# Tuning a minibinder against a bacterial mobilisation domain-containing protein

The surface this 75-residue minibinder covers on its target, a bacterial mobilisation domain-containing protein, is a long helical face rich in isoleucine and leucine, with polar and charged side chains among them.

Target: MKKIKNRERNILKRFFVNEKEDERIKLMMRKTGINNFSIFARRACCNKEIFTLDFSEYKNIISEISSTKSELKRIGNNINQIAKHLNENKNNLTQDVISDYQSQLENLEEKIQKVVKYISEGEKK

Starting binder: SKAEKFLKSLQILLDTTKLQYEELEYQVAMDKFENADEEDSDEEEDKKFLKKMEKKKKSMEKKRKEIEKKKEELQ

The two are predicted to dock like this:
Amino acid sequence: MKKIKNRERNILKRFFVNEKEDERIKLMMRKTGINNFSIFARRACCNKEIFTLDFSEYKNIISEISSTKSELKRIGNNINQIAKHLNENKNNLTQDVISDYQSQLENLEEKIQKVVKYISEGEKK
Amino acid sequence: SKAEKFLKSLQILLDTTKLQYEELEYQVAMDKFENADEEDSDEEEDKKFLKKMEKKKKSMEKKRKEIEKKKEELQ
């Protein structure tokens, strides 16, 4: 009797890989202890989020972080230069002259907090 | 992870830069106080100001030690 049954898994998926990809798959299977490729592939594909949105948004986040780091270094250098001038020449500096740096630092702190929160929430998934 | 270590390094840089600003703010305030006209000074207000500035100095020293500890932990 030929049993062409209503198998729960009756849809074939297949794909080609190159040599580096094959070695990576073999490595991951060894690390997980899963020796059946069908089981491994289903678990890897069904249980992982795949984001093209993640990739594009991730690039924007990395660019924003890099810019924030550069701005922090610029602000720190400027603060050090002003401090040196005070020690050497006692310029007529007022709180008004330097207060803009506080606003800039607050803006950068807010940007960092948003990135930390975004990454922290992504790691929970 | 590399991302986690990078974010910790960025937080340390932020904390360091904020402390540098506080130290500059302290220097500006002390310079203004030292250049003030003694004839217009109020002894009670001067004592209050100097007590406030001493508290700020101790707070900044504590923050600097905390930042150095974080830098050592990041290595």
């Amino acid at each position: 009797m030929k049993k062409i049954k209503n198998r729960e898994r009756n849809i074939l998926k297949r794909f080609f890989v190159n040599e580096k990809e094959d070695e990576r798959i073999k490595l991951m299977m060894r690390k997980t202890g899963i020796n059946n490729f069908s089981i491994f592939a289903r678990r890897a594909c069904c249980n992982k989020e795949i984001f093209t949105l993640d990739f594009s948004e991730y690039k924007n986040i990395i660019s924003e972080i890099s810019s924030t780091k550069s701005e922090l270094k610029r602000i720190g250098n400027n603060i050090n230069q002003i401090a040196k001038h005070l020690n050497e020449n006692k310029n007529n500096l007022t709180q008004d002259v330097i207060s803009d740096y506080q606003s800039q630092l607050e803006n950068l702190e807010e940007k960092i907090q948003k990135v930390v929160k975004y990454i922290s929430e992504g790691e929970k998934k | 992870s590399k991302a986690e270590k990078f974010l910790k390094s960025l937080q340390i840089l932020l904390d360091t830069t904020k402390l540098q600003y506080e130290e500059l703010e302290y220097q500006v305030a002390m310079d203004k106080f030292e250049n003030a006209d003694e004839e217009d000074s109020d002894e009670e207000e001067d004592k209050k100001f100097l007590k406030k500035m001493e508290k700020k100095k101790k707070s900044m020293e504590k923050k600097r030690k905390e930042i150095e500890k974080k830098k050592e932990e990041l290595q």

The binder lays its first helix along this face, from target Ile65 and Ile119 at one end to Ile82 and Ile98 at the other. Nothing was measured, so all structures and binding outcomes here are computed.

## 1. L14F

Binding is evaluated for L14F, which is predicted to hurt it badly. Binder Leu14 sits against target Leu72, Glu109 and Ile112. The variant has no reliable bound structure, so contacts cannot explain the loss.

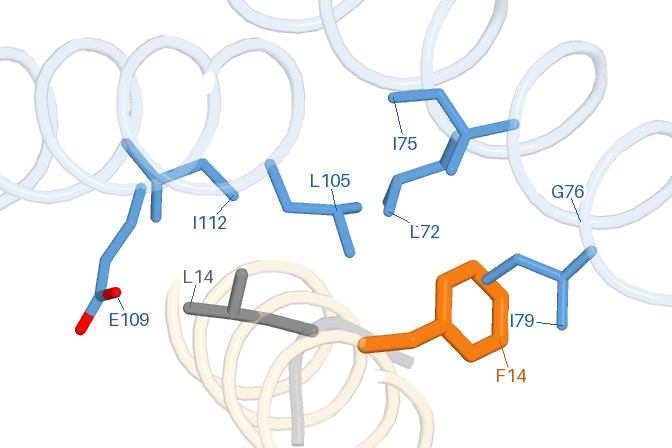
L14F near target Leu72, Leu105, Glu109 and Ile112, with the old side chain gray, the new one orange and target residues blue. In every panel, a dashed line is a polar contact in that particular model; the description keeps to bonds found in a majority of the models.

## 2. L14Y

For predicted binding, L14Y makes the binder far inferior to the starting design. Tyrosine brings a ring and a hydroxyl to the same largely hydrophobic site, but the binder's placement becomes uncertain, leaving the cause open.

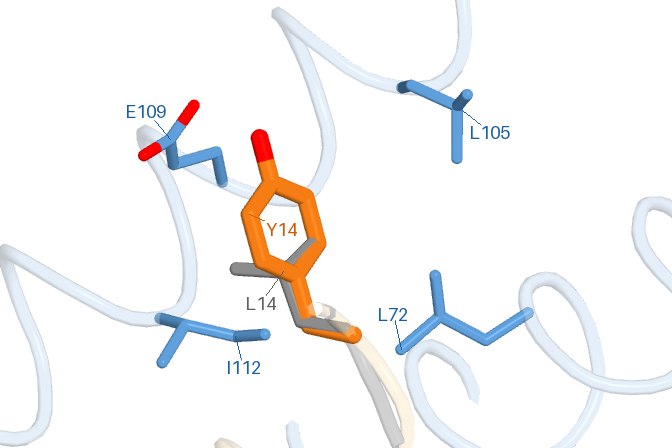
L14Y laid onto the earlier design's pose, with target Leu72, Leu105, Glu109 and Ile112.

## 3. L7M and Y21I

The computed verdict on L7M with Y21I is strongly destabilizing for binding. Binder Leu7 touches target Ile119, while binder Tyr21 nestles among target Ile79, Ile98, Tyr101, Gln102 and Leu105. No dependable complex emerges, and neither substitution can be blamed alone.

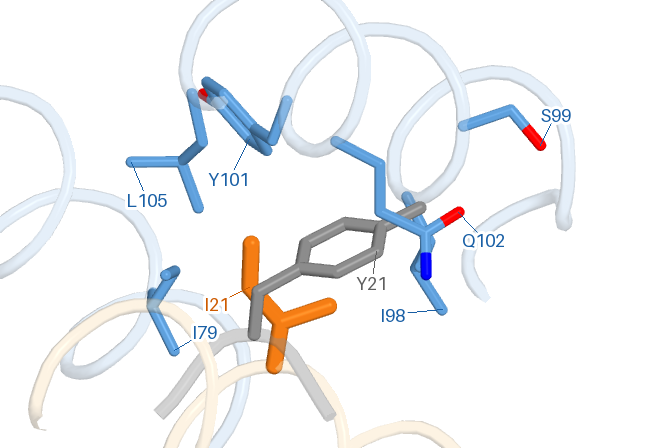
Y21I among target Ile79, Ile98, Tyr101, Gln102 and Leu105.

## 4. E4K and F6E

Evaluated together, E4K and F6E help predicted binding. Binder Glu4 has no lasting contact, whereas Lys4 reaches target Ile119 and forms a salt bridge with target Glu123. Binder Glu6 keeps the phenylalanine's contact with target Ile65 and pairs with target Lys69, which also gains a hydrogen bond from binder Ser9. Complementary charges plausibly help, and both substitutions carry forward.

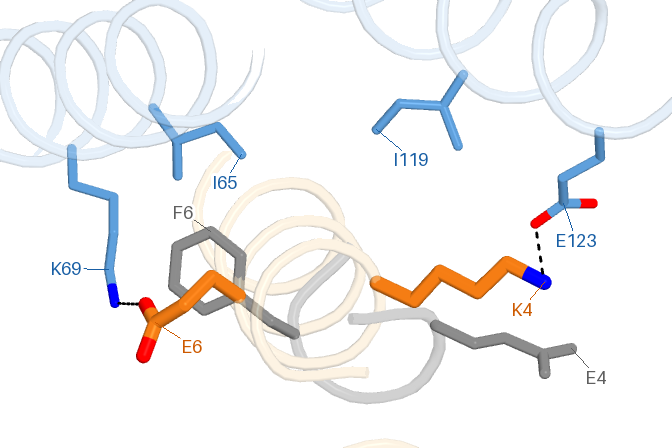
E4K and F6E with target Ile65, Lys69, Ile119 and Glu123.

## 5. A3S

A3S is expected to leave binding far inferior to that of the best design so far. Binder Ala3 rests on target Tyr58, while the serine variant cannot be placed reliably. Serine's polarity or lower helix propensity may be responsible.

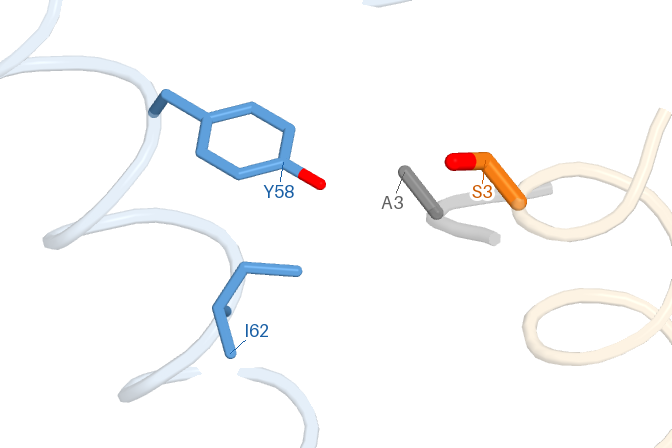
A3S beside target Tyr58 and Ile62.

## 6. E6I

For E6I, the modelled verdict is strongly destabilizing for binding. Isoleucine cannot keep the salt bridge to target Lys69 and only grazes target Ile65. Binder Ser9 loses its hydrogen bond and binder Lys4 its packing, suggesting that the glutamate steadies this end of the helix.

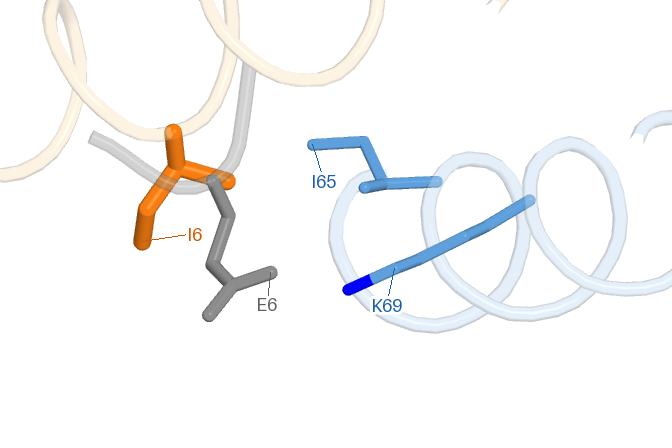
E6I beside target Ile65 and Lys69.

## 7. A3L and L10F

The pair A3L and L10F greatly hurts computed binding. Binder Ala3 touches target Tyr58, and binder Leu10 lies among target Ile65, Thr68, Lys69 and Ile112. Larger side chains could crowd either site, though there is no trustworthy pose to check.

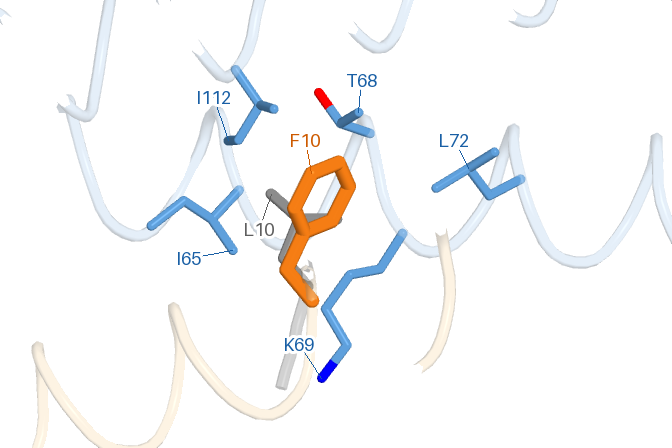
L10F among target Ile65, Thr68, Lys69, Leu72 and Ile112.

## 8. Y21E

In predicted binding, Y21E is far inferior to the best design so far. Binder Tyr21 occupies the site around target Ile79 and Leu105 and hydrogen bonds to the backbone of target Ile98. The variant finds no convincing pose, probably because burying a carboxylate there is costly.

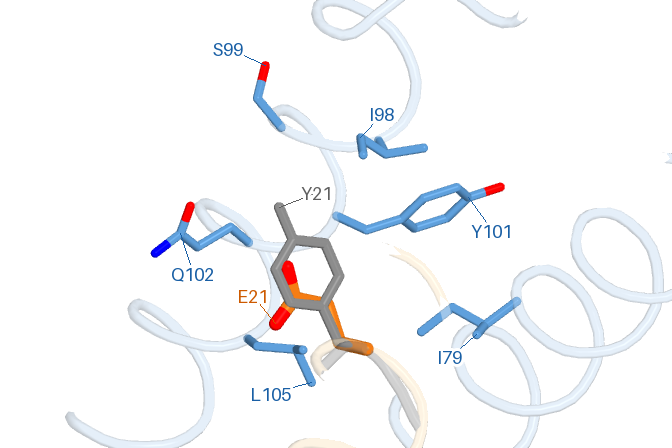
Y21E laid onto the earlier design's pose, with target Ile79, Ile98, Tyr101 and Leu105.

## 9. E25H

E25H comes out as destabilizing for modelled binding. Binder Glu25 brushes target Ile98 and Gln102, and histidine makes equally faint contact with target Gln95 and Ile98. Neighbouring binder Leu24 loses its packing against target Ile98, which may account for the decline.

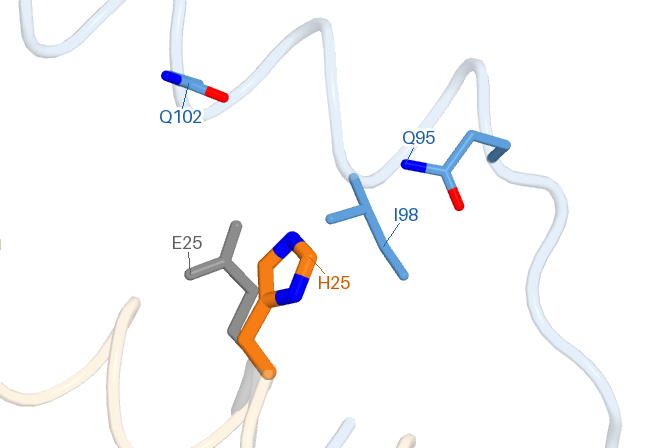
E25H near target Gln95, Ile98 and Gln102.

## 10. L14F

Binding is evaluated again for L14F, now alongside E4K and F6E, and it is predicted to help. The ring keeps the leucine's contacts with target Leu72, Glu109 and Ile112 and adds target Leu105. That packing apparently outweighs a lost salt bridge between binder Lys18 and target Glu109.

The substitution carries forward. Its opposite result in variant 1 shows that background matters: perhaps a better anchored helix can accommodate the ring.

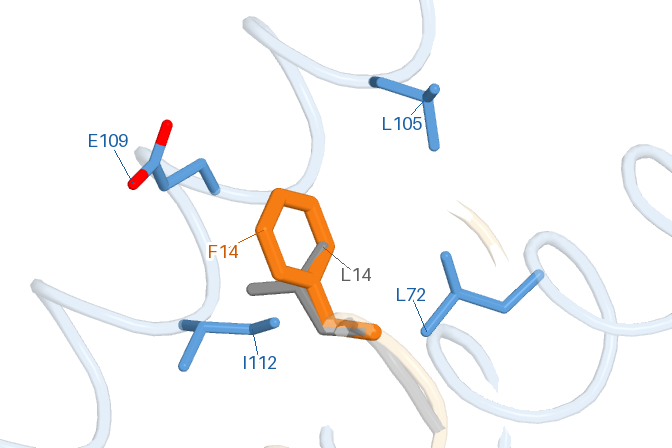
L14F among target Leu72, Leu105, Glu109 and Ile112.

## 11. Q27K and E38D

Q27K with E38D leaves expected binding on par with the best design so far. Binder Lys27 retains the glutamine's contact with target Leu86 and hydrogen bond to target Asn87, but drops the bond to the backbone of target Ala83. Binder position 38, in a loop, has no steady contact either way. Neither substitution is kept.

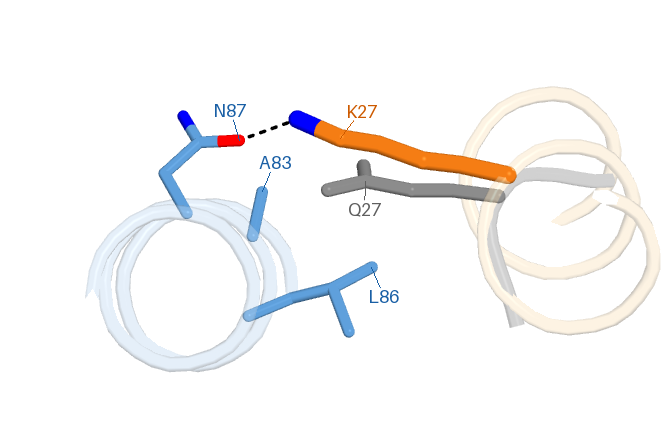
Q27K near target Ala83, Leu86 and Asn87.

## 12. Y21L

The computed verdict on Y21L is stabilizing for binding. Like tyrosine, leucine contacts target Ile79, Ile98, Tyr101, Gln102 and Leu105. Binder Lys18 now meets target Leu105, while binder Gln27 loses its hydrogen bond to target Asn87. A compact aliphatic side chain seems to suit this mostly nonpolar site, and it carries forward.

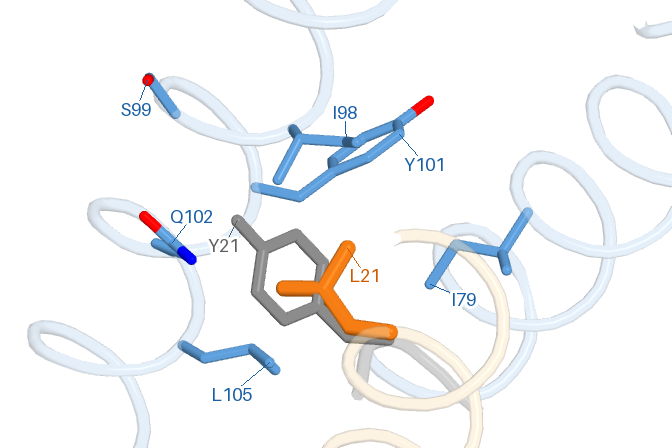
Y21L among target Ile79, Ile98, Tyr101, Gln102 and Leu105.

## 13. A3L

Evaluated alone, A3L neither helps nor hurts predicted binding, and it is not kept. Leucine turns the alanine's glancing contacts into packing against target Tyr58, Ile61, Ile62 and Ile119, but binder Leu7 loses target Val115. This tolerance casts suspicion on L10F in variant 7, although the background differs.

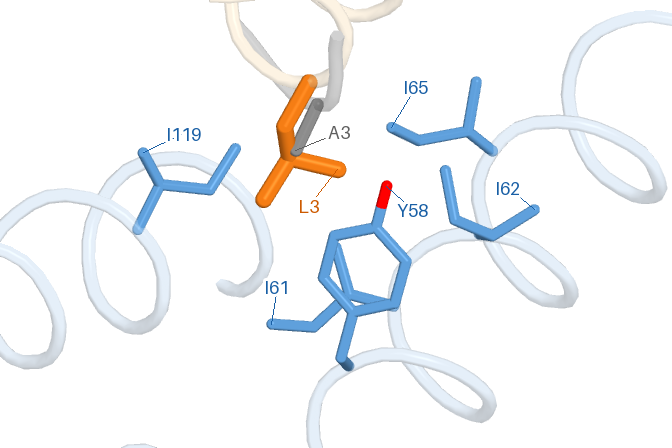
A3L near target Tyr58, Ile61, Ile62 and Ile119.

## 14. K4E

K4E is predicted to bind on par with the best design so far. It trades the salt bridge to target Glu123 for two nearby negative charges, so that bridge seems to matter little. This points to F6E as the likelier source of the gain in variant 4. Binder Lys4 stays.

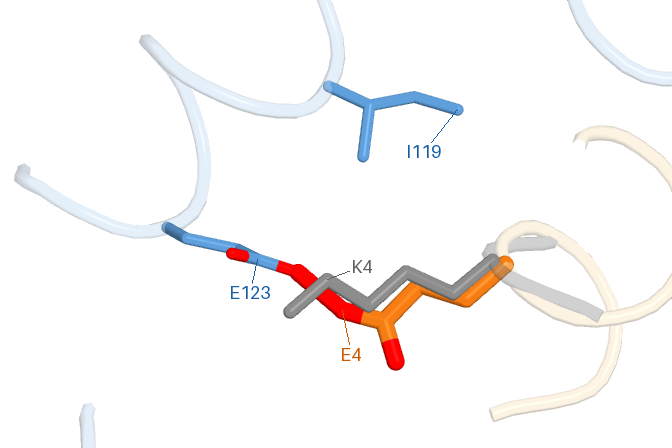
K4E beside target Ile119 and Glu123.

## 15. D31R

For D31R, the modelled verdict is neutral for binding. Binder Asp31 skims target Leu86, Asn87 and Asn91. Arginine leans on target Leu86 and hydrogen bonds to its backbone and to target Asn89. Such bonds may merely replace ones made with water, and the aspartate stays.

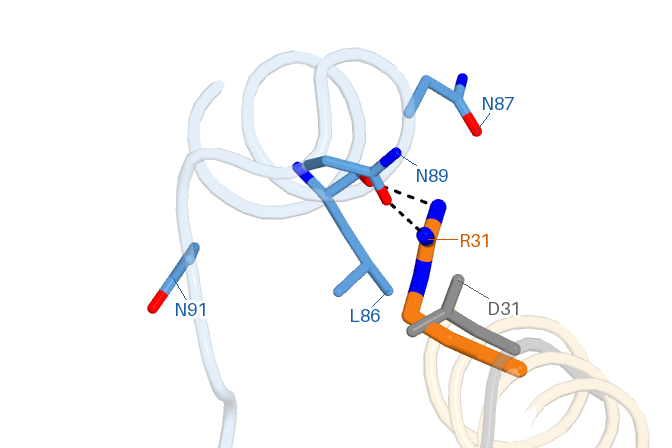
D31R near target Leu86, Asn87, Asn89 and Asn91.

## 16. L7Q and D31F

Together, L7Q and D31F hurt computed binding. Binder Gln7 still meets target Val115, Val116 and Ile119, but offers a polar amide to a hydrophobic patch. Binder Phe31 gains packing against target Leu86, Asn87 and Lys90, while binder Lys4 loses its packing against target Glu123. The polar mismatch is a plausible cause, though neither substitution is tested alone.

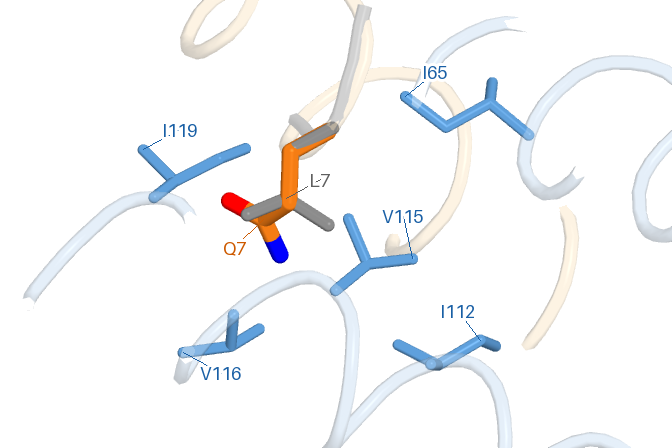
L7Q near target Val115, Val116 and Ile119.

## 17. F14L and L24I

F14L with L24I makes predicted binding far inferior to that of the best design so far. Both positions keep their partners, including target Ile79, Ile82 and Ala83 for binder position 24. Binder Gln11 gains target Ile112, and binder Lys18 regains its bridge to target Glu109. However, target Lys69 loses its bonds to binder Glu6 and Ser9, and binder Leu7 leaves target Ile119. Removing the ring, adding a β-branched residue, or both may shift the helix.

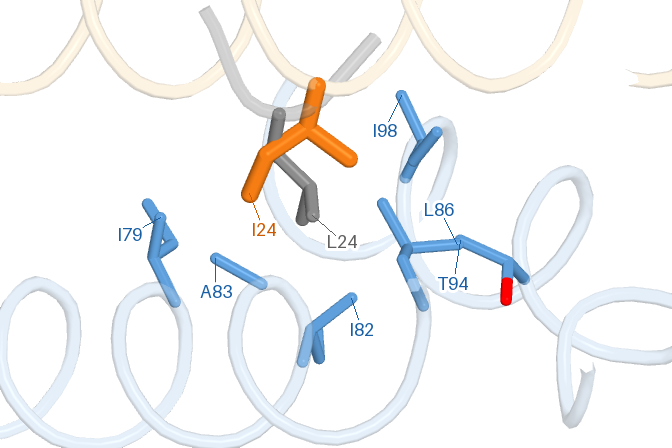
L24I near target Ile79, Ile82 and Ala83.

## What this target wants from a binder

The best design overall is variant 12, which carries E4K, F6E, L14F and Y21L and is predicted to bind far better than the start.

Final binder: SKAKKELKSLQILFDTTKLQLEELEYQVAMDKFENADEEDSDEEEDKKFLKKMEKKKKSMEKKRKEIEKKKEELQ

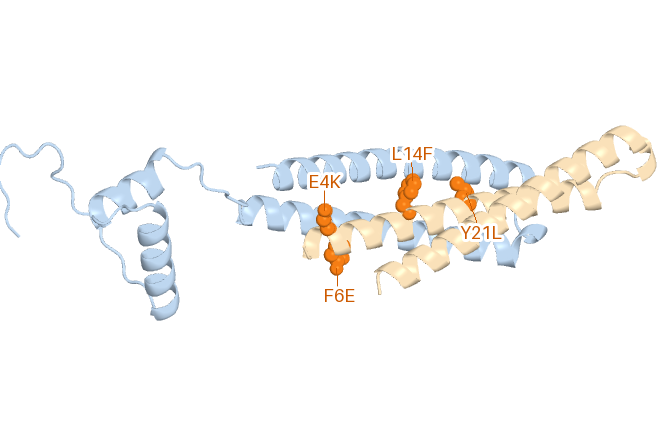
The final complex, with the target pale blue, the binder pale orange and side chains that differ from the start as orange spheres.

The predictions favor a hydrophobic stripe along one binder helix, built from Leu7, Leu10, Leu13, Phe14, Leu21, Leu24 and Val28, with Thr17 in the middle. Leucine is preferred at position 21, and phenylalanine at 14 once the E4K and F6E pair is present. Beside the stripe, they favor binder Glu6 and Ser9 engaging target Lys69. Binder positions 4, 27 and 31 tolerate changes of charge.

On the binder, the predictions disfavor serine at 3, isoleucine at 6, glutamate at 21, histidine at 25 and, in the starting background, tyrosine at 14. L7M, L7Q, L10F, Y21I, L24I and D31F deserve caution, though each appears only in a pair. Extra contacts at the ends of the interface do not by themselves improve predicted binding.